Interviewer: What chemical problem does this site pose?

Designer: The target, a transglycosylase SLT domain-containing protein from Candidatus Moranbacteria, mixes aromatic and aliphatic helix surfaces with polar, charged loops. A nanobody must cover the former without stranding the latter's hydrogen-bonding groups. All structures and binding effects here are computed, not measured.

Interviewer: The target sequence is: MEEAVEFASEKTGVRKDFLMGMLVVESDLGRNTGQCSYREVEEGAERAYQNGQLSQRAYNTFIERREKIKGIAEKIGRDYEEVRVSCNPSRYAGTGGAMGIPQFMPDTWLLFEDKIGELVGKDNPDPWVVKDGVVAMALLLSDTPGVTKHNYYAERNAAKMYLSGTTSWQYDWYANQILYWASNYRRLLG

The starting nanobody, numbered sequentially rather than by an antibody scheme, is: QVQLQESGGGLVQAGGSLRLSCAASGRTSGIYFMGWFRQAPGKEREFVATVHWRIGTPVYADFVKGRFTLSRDNAKNMVYLQMNSLKPEDTAVYYCGALEPYPGGHHRSATVYWGQGTQVTVSS

Predicted structure:
């Protein structure tokens, strides 16, 4: 984990400790890449749709994402039904399926896939490989202006963008947790 | 859907103590954080204390200064806020919150669930 963070920090300019805080919160330092198999996610999504709990728009998005994760899994030699992903949410505004170390949805992974591959030296980077996933996380965070200059407010905004796609103040507590662990993650290393 | 039920608010003298409780019900397996916010009259809602559901270590706002302790009971889906050495400045509506990630636009998003709030009034 720490070697991957050093590598990603060097390649992207994202602060090492900020990446560590993100990894604590998002994946328990890589120990938790999702509690569900994708099979469980797709079965739940189909059932929710049939029961009227998942809207037509959200179901169409799920279908598109399923095709994307199938393609990603095939390229890296994984069985798309068995990969570990985030579980379906309690409220079916959408479905689960966030992948691997960075907890990226398939759409997001594909947006960064080529750049991840360039930085890690692979044609087909893998969200469940620690190095590849940490580089992916760093690339998304670096898109926020000021993050590569290690600006405090930029890092808070990048964290909120990572979680929600917005910088709304309703997500401040996520940013607070990230920056707390950025300063305190060493307590979890022993 | 996640539902939050708060209890334990009330009127207390300065220097006194209260314990707030928040019960989470519904499908809670996807919750990342639970915690407490507060809103005083004429002020913005502000962070008090949160806990990452898996890690369990609480994070506190600076103004807490060791006076409040957040704890949790994962088996019961409960979060508690033990509030000691209360000051008149702590008078506010206290809200329990829970954060659950879900798919959004081109990457993950989140739903924040809020309780109805519980009034804490600290008299001098």
């Amino acid at each position: 984990m720490e070697e991957a963070v050093e590598f990603a920090s060097e390649k992207t300019g994202v602060r090492k400790d900020f990446l560590m805080g993100m990894l604590v919160v998002e994946s328990d330092l890589g120990r938790n890449t999702g509690q569900c198999s994708y099979r469980e996610v797709e079965e739940g999504a189909e059932r929710a749709y049939q029961n009227g709990q998942l809207s037509q728009r959200a179901y169409n998005t799920f279908i598109e994402r399923r095709e994307k994760i199938k393609g990603i899994a095939e390229k890296i030699g994984r069985d798309y039904e068995e990969v570990r992903v985030s579980c379906n949410p309690s409220r079916y505004a959408g479905t689960g399926g966030a992948m691997g170390i960075p907890q990226f949805m398939p759409d997001t992974w594909l947006l960064f896939e080529d750049k991840i591959g360039e930085l890690v030296g692979k044609d087909n980077p893998d969200p469940w490989v620690v190095k590849d996933g940490v580089v992916a996380m760093a690339l998304l965070l670096s898109d926020t202006p000021g993050v590569t200059k290690h600006n405090y407010y930029a890092e808070r905004n990048a964290a909120k963008m990572y979680l929600s796609g917005t910088t709304s103040w309703q997500y401040d507590w996520y940013a607070n947790q990230i920056l707390y662990w950025a300063s305190n993650y060493r307590r979890l290393l022993g | 859907q996640v539902q939050l039920q708060e209890s334990g608010g009330g009127l207390v003298q300065a220097g006194g103590s209260l314990r707030l409780s928040c019960a989470a019900s519904g499908r809670t397996s996807g919750i990342y954080f639970m915690g407490w916010f507060r809103q005083a009259p004429g002020k913005e809602r502000e962070f008090v204390a949160t806990v990452h559901w898996r890690i369990g270590t609480p994070v506190y706002a600076d103004f807490v200064k060791g006076r409040f302790t957040l704890s949790r009971d994962n088996a019961k889906n409960m979060v508690y806020l033990q509030m000691n050495s209360l000051k008149p400045e702590d008078t506010a509506v206290y809200y329990c919150g829970a954060l659950e990630p879900y798919p959004g636009g081109h990457h993950r998003s989140a739903t924040v669930y809020w309780g109805q709030g519980t009034q804490v009034t600290v008299s001098s």

The first candidate makes Gly35→Arg, Pro103→Thr and Gly105→Tyr in the binder. Gly35 grazes target Trp173, Pro103 lies against the target's Gly94–Gly96 and Met105, and Gly105's backbone hydrogen-bonds to target Arg65. Predicted binding: up, down or flat?

Designer: Far down, with no reliable placement. Replacing glycines with bulky residues may cause crowding, but no single change can be blamed.

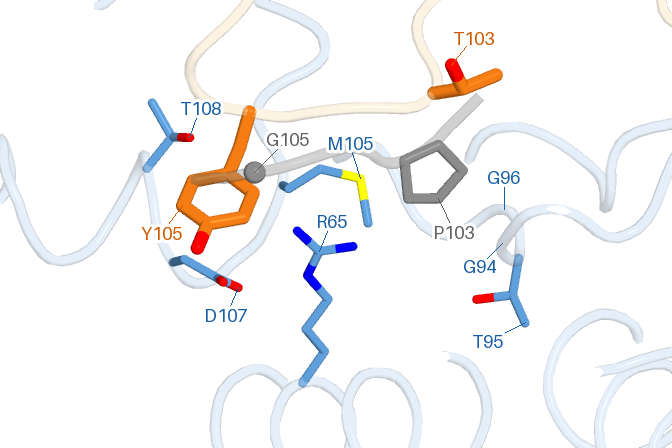
Pro103→Thr and Gly105→Tyr overlaid on the earlier pose near target Arg65 and Met105, with old side chains gray, new ones orange and target residues blue. Dashes in these pictures mark polar contacts in a single prediction; only those that persist from model to model count as bonds in the text.

Interviewer: Val59 rests on target Gln177 and Tyr180, while Gly97 brushes target Trp173. In your opinion, do Val59→Pro and Gly97→His push predicted affinity up or down?

Designer: Sharply down, again without a credible pose. Proline could disturb the strand, or histidine may not fit. The starting design stays.

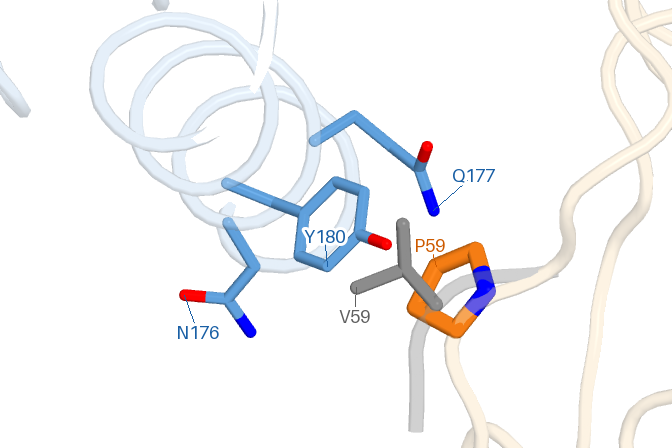
Val59→Pro beside target Asn176, Gln177 and Tyr180.

Interviewer: In CDR1, Phe33 contacts target Val25, Trp173, Tyr174 and Gln177. Tighter or looser in the model after Phe33→Leu?

Designer: Tighter, so this becomes the working design. Leucine gives up Val25 but keeps the others, while binder Phe47 gains Trp173 and Thr57 gains target Tyr180. The smaller hydrophobe probably lets its neighbors settle against that helix.

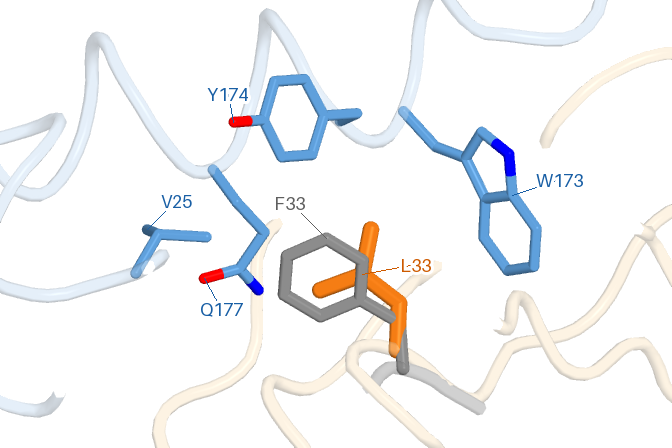
Phe33→Leu among target Val25, Trp173, Tyr174 and Gln177.

Interviewer: In CDR3, Leu99 touches target Leu163 and Trp173. Arg108 forms a salt bridge with target Glu26 and a hydrogen bond to Leu163's backbone. Are Leu99→Phe and Arg108→Thr predicted to be enhancing, neutral or detrimental?

Designer: Strongly detrimental, and not kept. No dependable complex emerges. Threonine cannot make that salt bridge and phenylalanine may be too large, so either could be responsible.

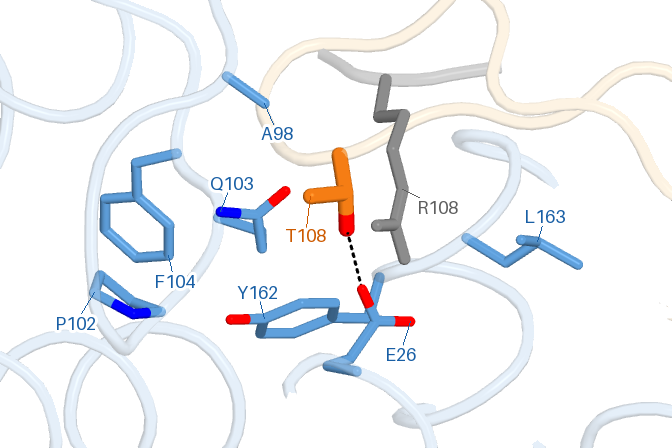
Arg108→Thr near target Glu26, Tyr162 and Leu163.

Interviewer: Glu100 meets target Pro89 and hydrogen-bonds to the backbone of target Ser90, while Gly104 skims target Arg65. Would adopting Glu100→Gln and Gly104→Tyr improve predicted binding?

Designer: Yes, and both carry forward. Neither new residue holds a consistent target contact, though binder His106 now leans on target Asp107. The contacts don't explain the gain.

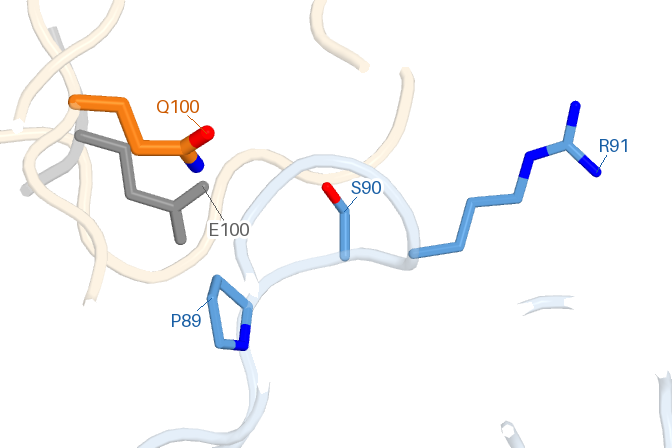
Glu100→Gln beside target Pro89, Ser90 and Arg91.

Interviewer: Pro103 touches target Pro89, Gly96 and Met105. His106 hydrogen-bonds to Asp107, and Ser109 grazes target Leu163, Ser164 and Tyr171. Suppose we introduce Pro103→Phe, His106→Asn and Ser109→Val?

Designer: Predicted binding improves, and all are kept. Phe103 covers target Thr95, Ala98 and Met105 and makes a backbone hydrogen bond with Thr95, perhaps helped by the NH that proline lacks. Asn106 hydrogen-bonds to both Arg65 and Asp107, while Val109 stays peripheral. The credit can't be divided.

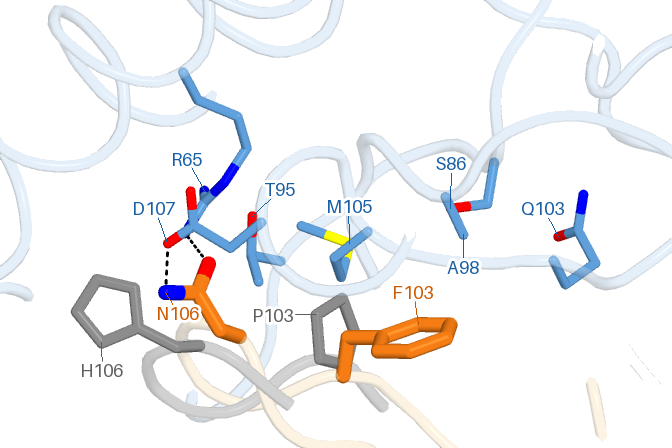
Pro103→Phe and His106→Asn near target Arg65, Thr95, Met105 and Asp107.

Interviewer: Neither Gly56 nor Gln100 has a lasting target contact. Computed binding after Gly56→Ser and Gln100→Glu: up, down or flat?

Designer: Up, and both stay. Neither engages the target steadily here, but the binder's framework gains ground: Phe37 and Arg45 reach target Trp169, and Phe47 regains Trp173. The benefit may be indirect. Since candidates improve with position 100 going either way, its preference is unsettled.

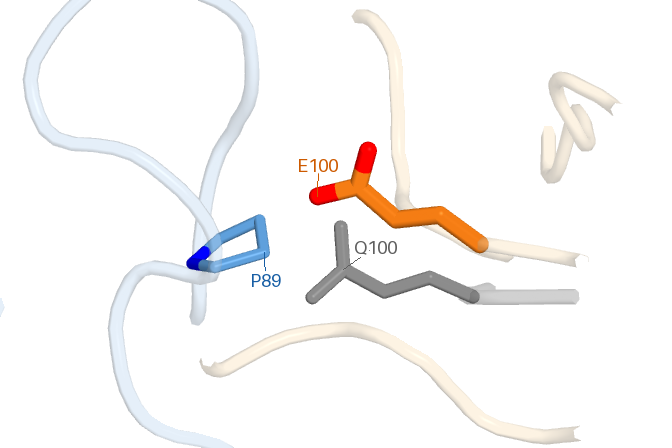
Gln100→Glu near target Pro89.

Interviewer: Ser29 has no regular partner, and Trp53 only brushes target Asn32. Which way do you expect Ser29→Asp and Trp53→Ser to push affinity?

Designer: Neither direction, the prediction suggests, so the working design stands. Asp29 grazes Ser90, Ser53 makes no stable contact, and binder Arg54 loses its salt bridge to target Asp28. The large tryptophan seems dispensable.

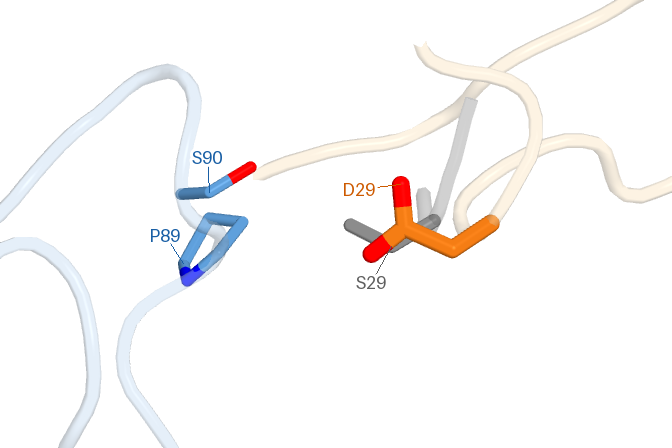
Ser29→Asp beside target Pro89 and Ser90.

Interviewer: Now take Ser29→Asp and Trp53→Ser with Ile55→Leu. Ile55, in CDR2, sits against target Val24 and Trp181. Tighter or looser, as modelled?

Designer: Neither, really, and nothing is adopted. Leu55 adds Val25 and Asp29 hydrogen-bonds to Ser90, but Phe103 loses its bond to Thr95. These may offset each other.

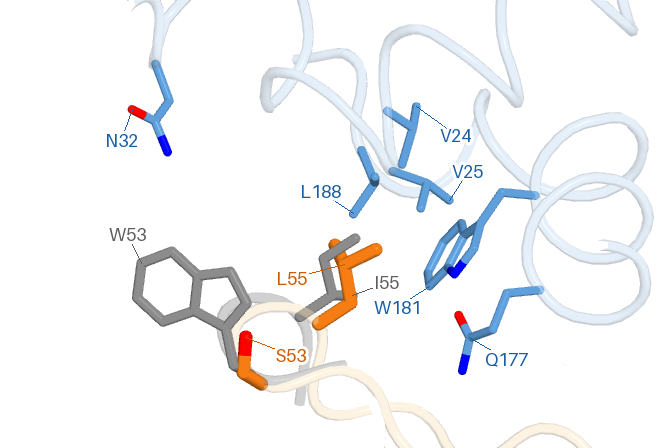
Ile55→Leu and Trp53→Ser near target Val24, Val25, Asn32 and Trp181.

Interviewer: Leu33 contacts Trp173, Tyr174 and Gln177, and Val109 lightly touches Leu163 and Ser164. How would you classify the predicted effect of Leu33→Phe with Val109→Ser?

Designer: Heavily detrimental, so it is dropped. Phe33 recovers Val25 and Ser109 stays marginal, but binder Tyr32 loses Tyr174 and Arg54 loses its hydrogen bond to Val24's backbone. The ring may displace its neighbors, consistent with the earlier lone change at 33, though Ser109 could contribute.

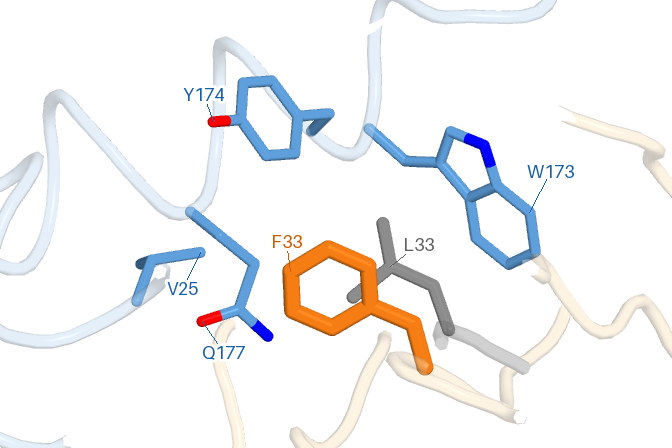
Leu33→Phe among target Val25, Trp173, Tyr174 and Gln177.

Interviewer: Tyr32 hydrogen-bonds to Glu26 and touches Tyr174, Leu33 sits as before, and Phe103 contacts Thr95, Ala98 and Met105. Would switching to Tyr32→Gln, Leu33→Phe and Phe103→Leu improve predicted binding?

Designer: No, it is a large setback and is discarded. Gln32 disengages, Phe33 reaches Val25 but loses Trp173, and Leu103 keeps Ala98 and Met105 without the Thr95 bond. Phe33 is again a suspect, but isn't isolated here.

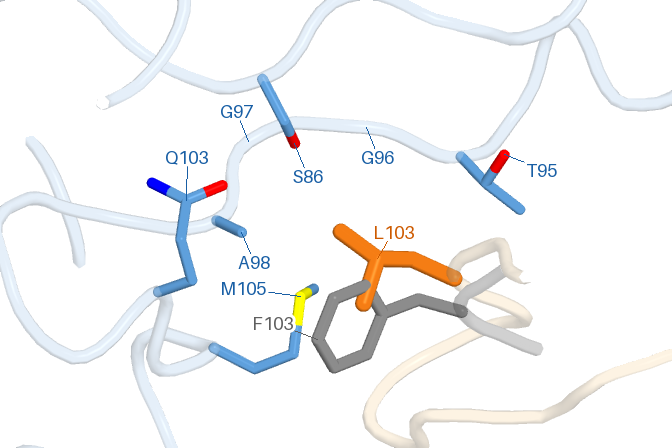
Phe103→Leu near target Thr95, Ala98 and Met105.

Interviewer: Tyr32 still holds Glu26 and Tyr174, Trp53 skims Asn32, and Ile55 meets Val24 and Trp181. Suppose we make Tyr32→Lys, Trp53→Ser and Ile55→Leu?

Designer: Binding is predicted to improve, giving a new working design. Leu55 spans Val24, Val25 and Trp181, while Lys32 and Ser53 have no persistent partners. The changes at 53 and 55 were neutral alongside Asp29, so gaining Lys32 or keeping Ser29 may matter, though the contacts don't show why. Tyr32's interactions appear expendable.

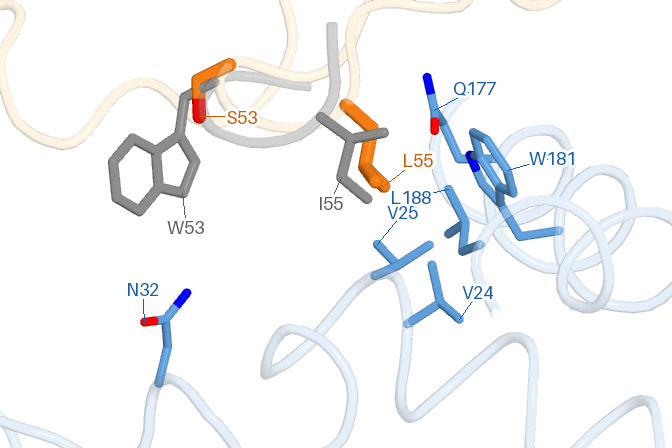
Ile55→Leu and Trp53→Ser near target Val24, Val25, Asn32 and Trp181.

Interviewer: Arg27 grazes target Ser90 and Tyr92, Phe103 keeps its partners, and Tyr104 now rests on target Ala93. Predicted binding after Arg27→Gly, Phe103→Leu and Tyr104→Glu: up, down or flat?

Designer: Down, so none is kept. Gly27 still grazes Ser90, and Leu103 preserves the packing and the Thr95 bond, but Glu104 hardly reaches Ala93. Losing aromatic surface may be the cost, although the changes aren't separated.

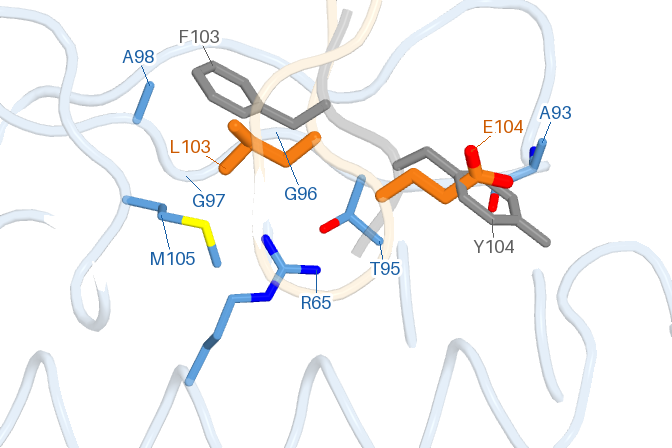
Phe103→Leu and Tyr104→Glu near target Ala93, Thr95 and Met105.

Interviewer: Leu55 lies across Val24, Val25 and Trp181. What's your view on which way Leu55→Asn moves computed affinity?

Designer: Far down, so leucine stays. Asparagine retains only Trp181, and neighboring Arg54 loses its hydrogen bonds to the backbone of Val24 and Val25. An amide probably suits this greasy patch poorly, whereas isoleucine and leucine both fit.

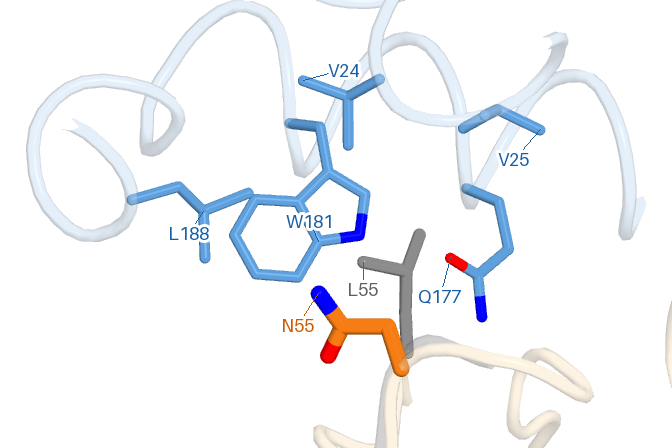
Leu55→Asn near target Val24, Val25 and Trp181.

Interviewer: His52 just touches Val25 and Gln177. Arg54 makes those backbone bonds and a salt bridge with Asp28. Tighter or looser in the prediction after His52→Asn and Arg54→Gln?

Designer: Much looser, and neither is kept. Asn52 remains marginal, while Gln54 only skims the target. Losing arginine's reach and charge is the likelier cause, though it isn't isolated.

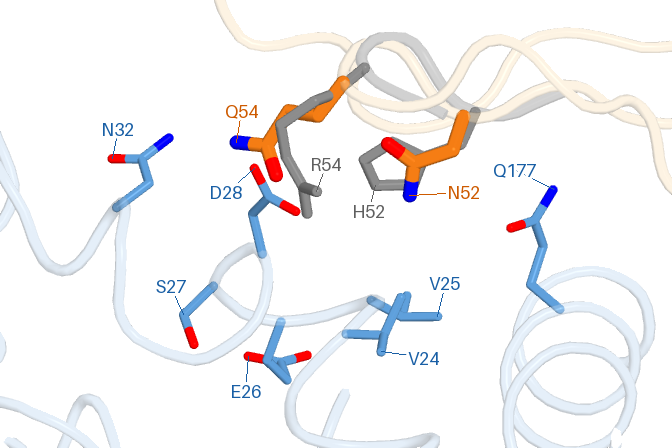
Arg54→Gln and His52→Asn near target Val24, Val25, Asp28 and Gln177.

Interviewer: Which design comes out best?

Designer: The working design that took on Lys32, Ser53 and Leu55. It is predicted to bind far better than the start, with a confidently modelled interface. Its sequence is: QVQLQESGGGLVQAGGSLRLSCAASGRTSGIKLMGWFRQAPGKEREFVATVHSRLSTPVYADFVKGRFTLSRDNAKNMVYLQMNSLKPEDTAVYYCGALEPYFYGNHRVATVYWGQGTQVTVSS

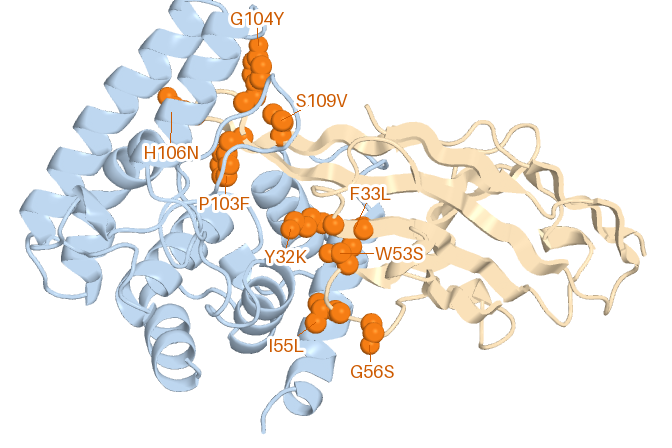
The final complex, with the target pale blue, the binder pale orange and side chains that differ from the start as orange spheres.

Interviewer: What does this target want from a binder?

Designer: The predictions favor aliphatic side chains against its helices: leucine at binder position 33 by Trp173 and Tyr174, and leucine or isoleucine at 55 by Val24 and Trp181. Single changes support both positions.

Less directly, they favor keeping Arg54 and Arg108 opposite target Asp28 and Glu26, and Val59 and Leu99 on their hydrophobic partners. In CDR3, the best design has aromatics at 103 and 104 over the target's Ala93–Ala98 loop, and a polar residue at 106 for Asp107. Its framework aromatics cover Trp169 and Trp173.

The predictions argue against phenylalanine at 33 and a polar amide at 55. On evidence from combined changes only, they also discourage removing either arginine, placing proline at 59, or adding bulk at glycines 35, 97 and 105.